Shaping a nanobody against a cupin

The starting design is a 123-residue nanobody that sits across strands and loops of its target, a cupin from unclassified Betaproteobacteria, using all three CDR loops and a little framework. Every structure and effect described here is computed, and none comes from a binding experiment.

Target: MPNHFSFDEPAPLPEIDFPRPDRLISGNPQRTTWNRYEREGVFAGEWACEVGAWRIEFGPHMHEYFQVISGRCRVTDDNGVTKEYGPGDSFVGGPGLAGTFEVIEPILKRYMIVDRPV

Starting nanobody: QVQLQESGGGLVQAGGSLRLSCTASGRTLRNYAIGWFRQAPGKDREFVAAIKWFSGSTDNAGSVKGRFTISRDNAKNTVYLQMNSLKPEDTAVYYCAAERSYSSSFDGYKPYWGQGTQVTVSS

Folding the sequences together gives this model.
Amino acid sequence: MPNHFSFDEPAPLPEIDFPRPDRLISGNPQRTTWNRYEREGVFAGEWACEVGAWRIEFGPHMHEYFQVISGRCRVTDDNGVTKEYGPGDSFVGGPGLAGTFEVIEPILKRYMIVDRPV
Amino acid sequence: QVQLQESGGGLVQAGGSLRLSCTASGRTLRNYAIGWFRQAPGKDREFVAAIKWFSGSTDNAGSVKGRFTISRDNAKNTVYLQMNSLKPEDTAVYYCAAERSYSSSFDGYKPYWGQGTQVTVSS
């Protein structure tokens, strides 16, 4: 894997999944992932999702940054803090984040995820 | 592609223990979460437990918390599910599954499933 690259390079084959049924809140949104980088618990790529909502729970070592390219989502944590993200907005979530991820309008986001032991 | 092979199922008396194994091949597991689902007759497949390979983070369904422990052995490319204090309601086919660990927790259906191993808990 090269030490640097552009998202202008050809996209990898997508991986498709759906929220786990016991976490699903609404819809049954297809999620599409184009993961462009993976090294020792570090991941970067693009992700698209249909309208829907499901429960999220970050482990003790997980961090995520994303920027919304198109569409809209909302994150509500278990303390009731709610924030919405539309095109150009950035999100950071850290270890222990628990709550709801909701896709309000079909979304495309660019992400970096770090999930490494301390 | 990840290929998964389960073993360790069988018949056990209530209160007993079993250890399931899931051995993976075909790709490095460092960027994967490996987990277990189960399906009892006439019921939907349900999440049991998972471990992210690189970080070691684990997640357990509430119904098995405190009784089942998931672990991994890097040298053997193997994930174990230690099932203690087994109850008749734990009777099911247990499936090993894998997913890329870039999603937040073990939160999606997997493209890679094992063939399943039967666990039967008699009263």

Residues are numbered sequentially along each chain, without an antibody numbering scheme. In CDR1, N31 meets target E38 and F43. In CDR2, F54 rests on target E40, G41, R116 and P117, K52 and S55 hold target D115, and D59 pairs with target R20 and R23. Framework F37 and F47 also lie against that R20. In CDR3, R100 pairs with target E15 and E38, Y102 covers target T33, N35 and F43, and F106, D107 and Y109 follow target residues 18 to 21. Each design mutates the template, meaning the best nanobody so far, and is compared with it.

The first design, N31→D in CDR1, leaves predicted binding unchanged. The asparagine hydrogen-bonds to target E38 and lies against F43. Aspartate keeps the F43 contact but puts a negative charge beside the glutamate, while binder S55 gains contact with target R116. The expected repulsion has no evident net cost, and the template keeps N31.

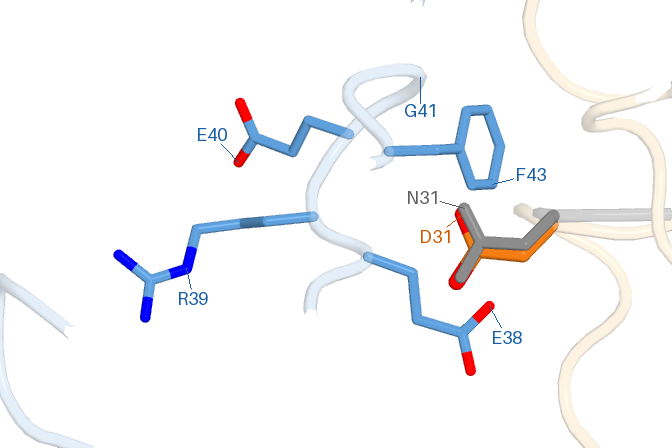
N31→D near target E38 and F43, with the old side chain gray, the new one orange and target residues blue. In every panel, a dashed line is a polar contact in that particular model; the text goes by what most predictions agree on, which may be fewer bonds.

With S101→I and S105→N in CDR3, computed binding goes down. The serines only graze the target, S101 at F43 and D115 and S105 at R23. The mutant cannot be placed reliably, so there are no new contacts to explain the loss or assign it to either mutation. Both are dropped.

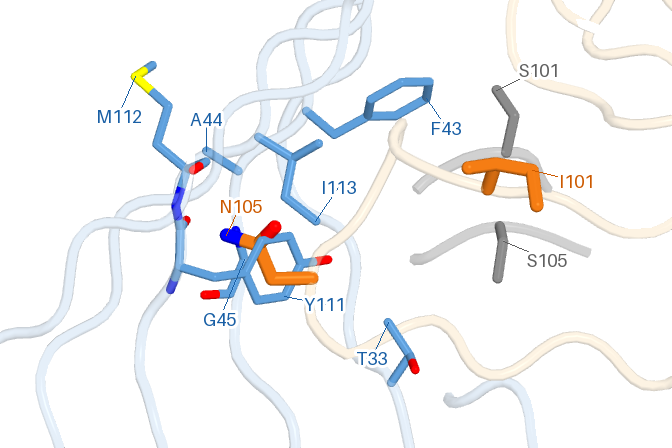
S101→I and S105→N laid onto the template's pose, near target T33, F43 and Y111.

The CDR3 pair Y102→N and S103→R is predicted to be harmless. Asparagine gives up the tyrosine's hydrogen bond to target E15 and its packing on T33, but keeps F43 and hydrogen-bonds to target N35 and Y111. Where serine brushed target M62, arginine forms a salt bridge with D17 and a hydrogen bond to T33, though it approaches the positive R31. Gains and losses may cancel, and the template stays.

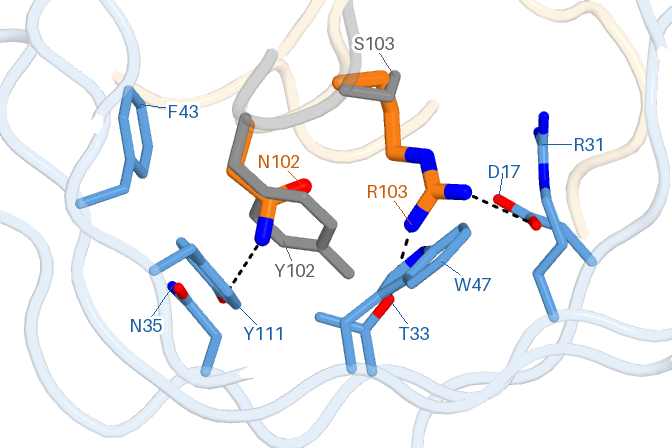
Y102→N and S103→R among target D17, R31, T33, N35 and Y111.

Combining F54→D in CDR2 with S103→T in CDR3 is predicted to destabilize the complex, and no dependable pose emerges. S103 had little contact to lose, whereas the F54 ring covered target E40, G41, R116 and P117. A small acid there would plausibly lose packing and repel E40, but the mutations are not separated. Neither is kept.

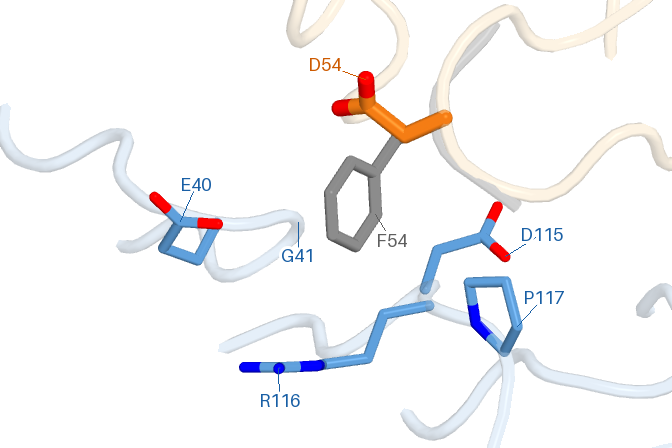
F54→D beside target E40, G41, R116 and P117.

For E99→R in CDR3, predicted binding is unchanged. The glutamate sat near the like charge of target D17, while the arginine forms a salt bridge with target D115. This looks favorable, but the pose also shifts, so more changes than one charge pair. The template retains E99.

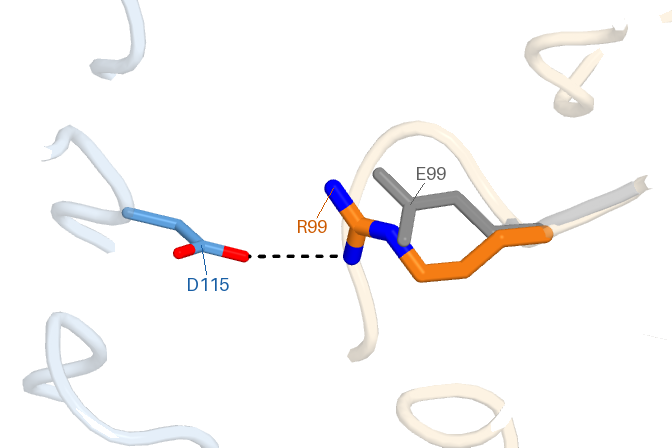
E99→R with target D115, the old binder laid onto the new pose.

Next come S101→W and S104→Y in CDR3, which together are predicted to be harmless. Tryptophan presses against target F43 and D115, which serine only skimmed. Tyrosine turns another faint contact into packing on target I56, F58, E64 and F101, with hydrogen bonds to target E64 and K109. There is room for large rings, yet filling it brings no computed gain, and neither is adopted.

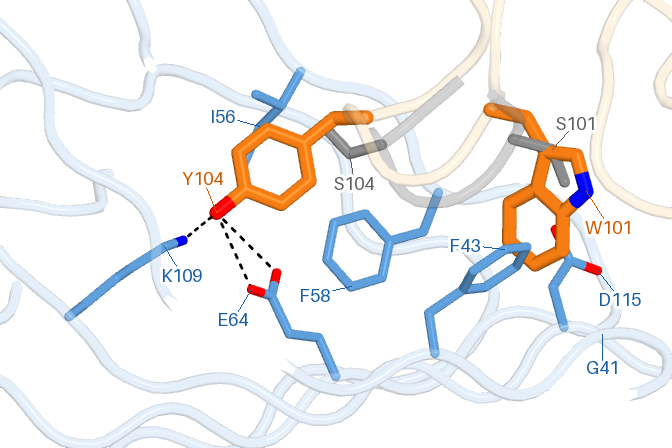
S101→W and S104→Y among target F43, I56, F58, E64, K109 and D115.

Computed binding also holds steady with Y102→R and S105→L in CDR3. Arginine lies over target T33, N35 and F43 as tyrosine did, and replaces the hydrogen bond to E15 with a salt bridge. Its long chain and polar tip appear to do a similar job. Leucine, like serine, hardly reaches target R23. The template is unchanged.

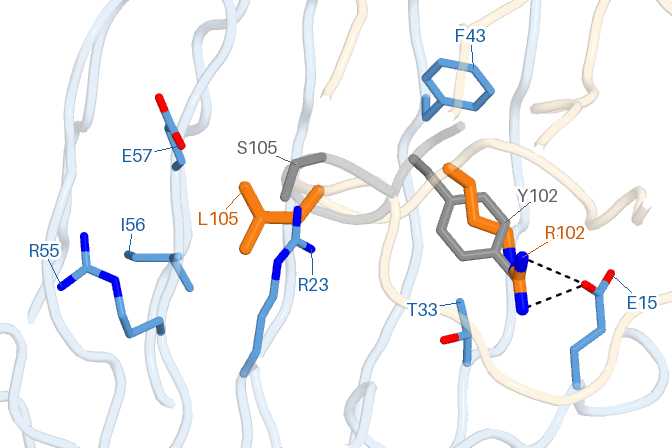
Y102→R and S105→L near target E15, R23, T33 and F43.

With D107→Y and K110→N in CDR3, predicted binding is improved. The aspartate had a main-chain hydrogen bond with target R20 and a salt bridge with target R31, whereas tyrosine only brushes these and F18. Lysine had no lasting contact, but asparagine hydrogen-bonds to the backbone of target I16. That bond may help, though the credit belongs to the pair. This design becomes the template.

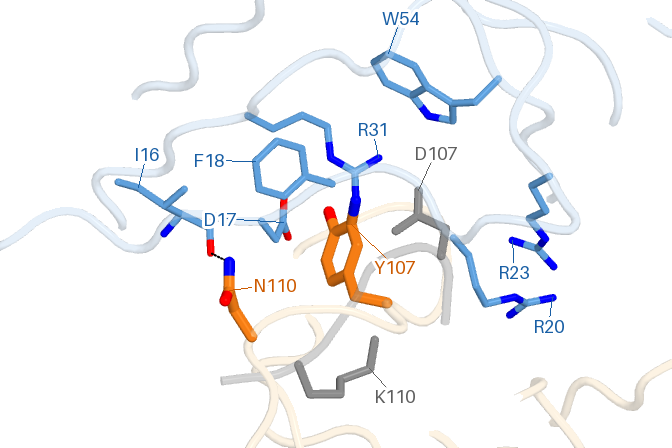
D107→Y and K110→N along target I16, F18, R20 and R31.

The single CDR3 mutation S104→F is predicted to stabilize the complex. In this template the serine lies against target F58 and M62, yet phenylalanine makes no persistent target contact. The gains appear elsewhere: binder Y107 settles on target P21, and binder Y109 lies against target I16 and forms a main-chain hydrogen bond with it. The ring may act indirectly, by changing how the loop sits. F104 joins the template.

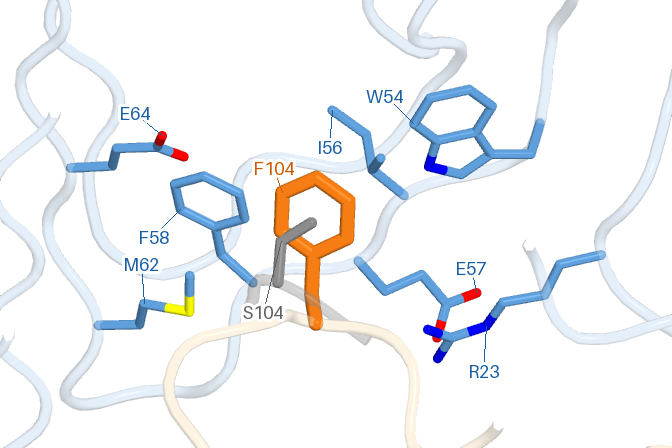
S104→F with target W54, I56, F58 and M62.

Predicted binding is weaker with S57→V in CDR2 and Y107→W in CDR3. Valine firms up a faint contact with target P60, and tryptophan covers target R20 and P21 as tyrosine did. Binder S105 gains a hydrogen bond to the target F18 backbone, but binder S55 loses its hold on target D115, and binder E99 nears the like charge of target D17. These indirect costs may dominate. Both mutations are discarded.

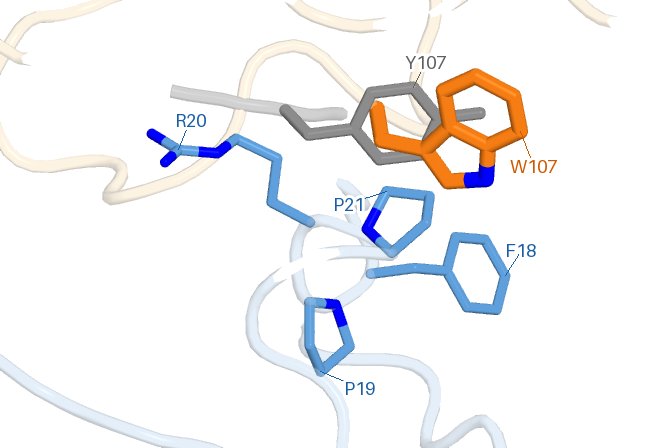
Y107→W beside target F18, P19, R20 and P21.

With S103→I and Y109→D in CDR3, computed binding goes up by a large margin. Serine scarcely reached target D17 and R31, while isoleucine nestles against E15, D17 and T33, probably using the carbon portions of these polar residues. Aspartate gives up the tyrosine's packing and main-chain bond at target I16, but binder N110 regains its bond to that backbone. Binder R100 loses its salt bridge to target E15. The isoleucine packing is an appealing explanation, though it is not isolated. Both mutations enter the template.

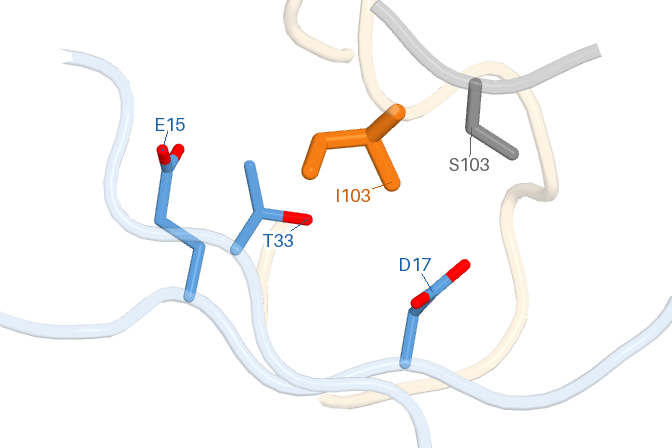
S103→I with target E15, D17 and T33, the old binder laid onto the new pose.

On its own, S105→E in CDR3 is predicted to be harmful. The serine now hydrogen-bonds to target D17. Glutamate instead forms salt bridges with target R23 and R31 and a hydrogen bond to the R20 backbone, while binder I103 loses contact with target T33. The new charge pairs seem not to repay the disturbance to the loop, so S105 stays.

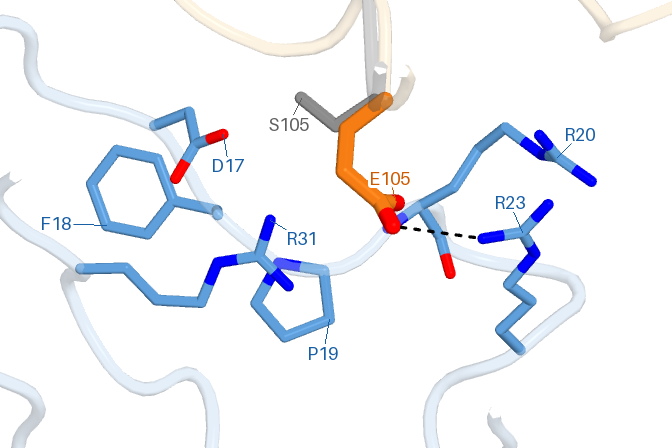
S105→E among target D17, R20, R23 and R31.

For Y107→N in CDR3, predicted binding is reduced. Asparagine still hydrogen-bonds to the backbone of target F18, but lacks the ring's packing on R20 and P21. Binder I103 also loses target E15, and binder N110 loses its bond to target I16. The tyrosine probably helps seat the neighboring loop, and it is retained.

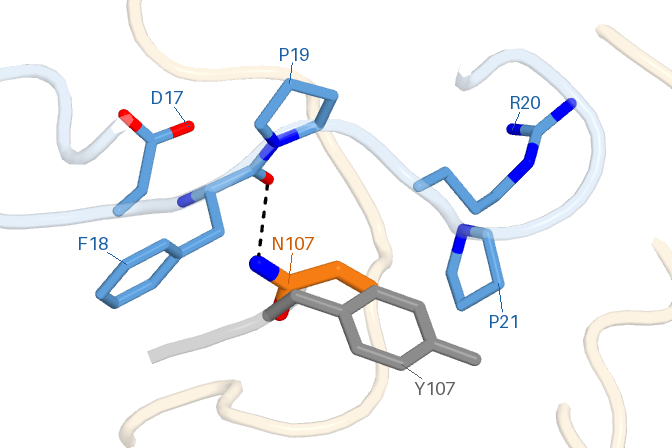
Y107→N beside target F18, R20 and P21.

When K52→R in CDR2 accompanies S105→E, predicted binding is much weaker. Arginine keeps the salt bridge to target D115, and glutamate again trades target D17 for R20, R23 and R31. Binder N31, I103 and N110 lose their contacts with target F43, T33 and I16, respectively. The drop exceeds that of S105→E alone, suggesting that the bulkier arginine adds a cost in this setting. Neither is kept.

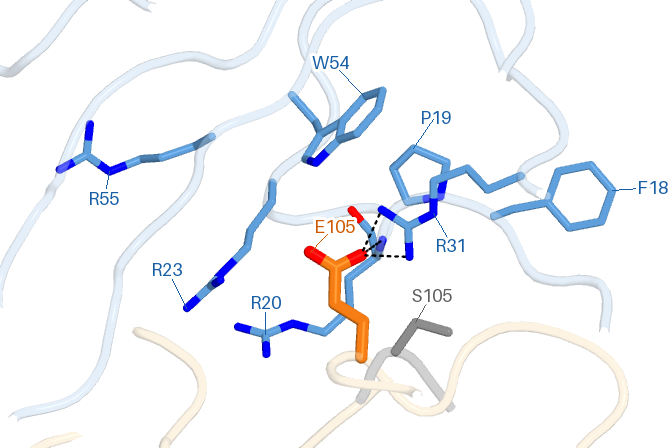
S105→E near target R20, R23 and R31.

Pairing S105→E with Y107→N is predicted to destabilize the complex. Glutamate leaves target D17 for P19, R20 and R31. Asparagine hydrogen-bonds to target D17 and the F18 backbone and touches R20, but P21 is lost. Binder D109 gains contacts with target D17 and F18, while binder I103 loses E15 and D17, and binder N31 loses F43. Added polar contacts apparently fail to replace this packing, and the template stands.

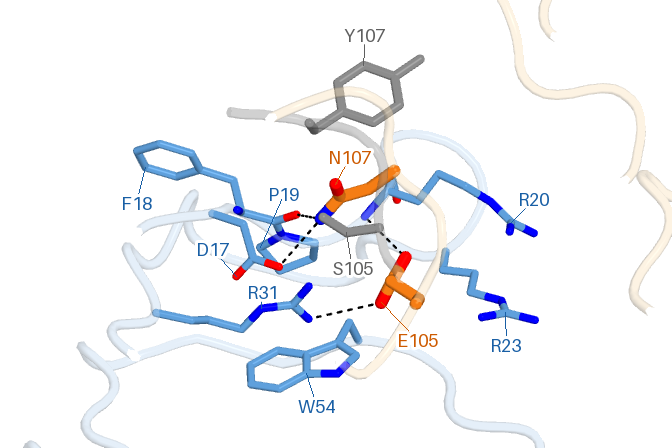
S105→E and Y107→N among target D17, F18, P19, R20 and R31.

With R100→Y in CDR3, computed binding goes down sharply. The salt bridge to target E38 becomes a hydrogen bond, and binder I103 loses target T33. A neutral ring seems a poor substitute for a flexible positive side chain beside this acid, so R100 remains.

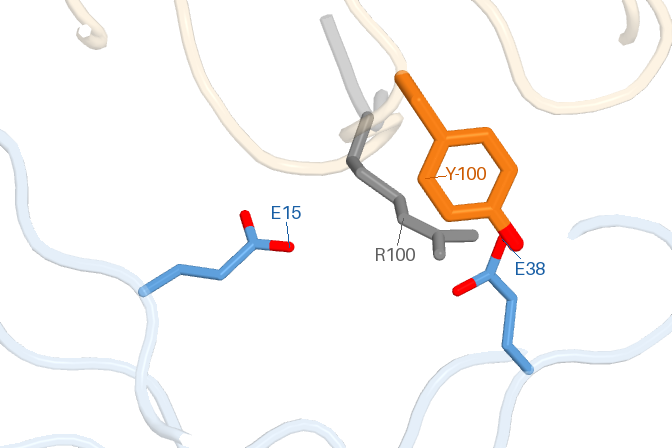
R100→Y with target E15 and E38.

The best design overall carries S103→I, S104→F, D107→Y, Y109→D and K110→N, all in CDR3. Its interface is modelled with confidence, and its predicted binding is far stronger than that of the starting design.

Best nanobody: QVQLQESGGGLVQAGGSLRLSCTASGRTLRNYAIGWFRQAPGKDREFVAAIKWFSGSTDNAGSVKGRFTISRDNAKNTVYLQMNSLKPEDTAVYYCAAERSYIFSFYGDNPYWGQGTQVTVSS

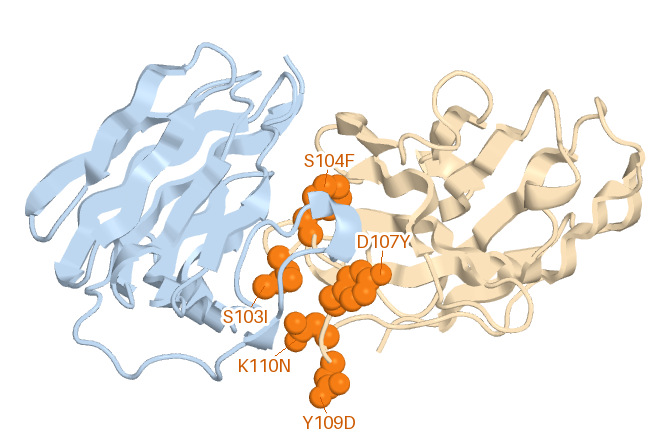
The whole final complex, with the target pale blue, the binder pale orange and side chains that differ from the start as orange spheres.

The predictions favor a binder that meets this target's charges at a few anchors: R100 at target E38, K52 with S55 at target D115, and D59 at target R20 and R23. Around them they favor packing, from F54 over target E40, G41, R116 and P117, a tyrosine or possibly an arginine at 102 over target T33, N35 and F43, isoleucine at 103 against target E15, D17 and T33, and tyrosine at 107 on target R20 and P21. A small serine at 105 suits target D17, N110 reaches the target I16 backbone, and phenylalanine at 104 helps without steady contact. D109 is supported only together with I103.

The predictions disfavor tyrosine in place of the charge at 100, glutamate at 105 and asparagine at 107. Aspartate at 54, arginine at 52 and tryptophan at 107 are suspect, though each appears only alongside another mutation. Extra salt bridges or bulk do not reliably raise computed binding here, particularly when they unseat contacts the loops already make.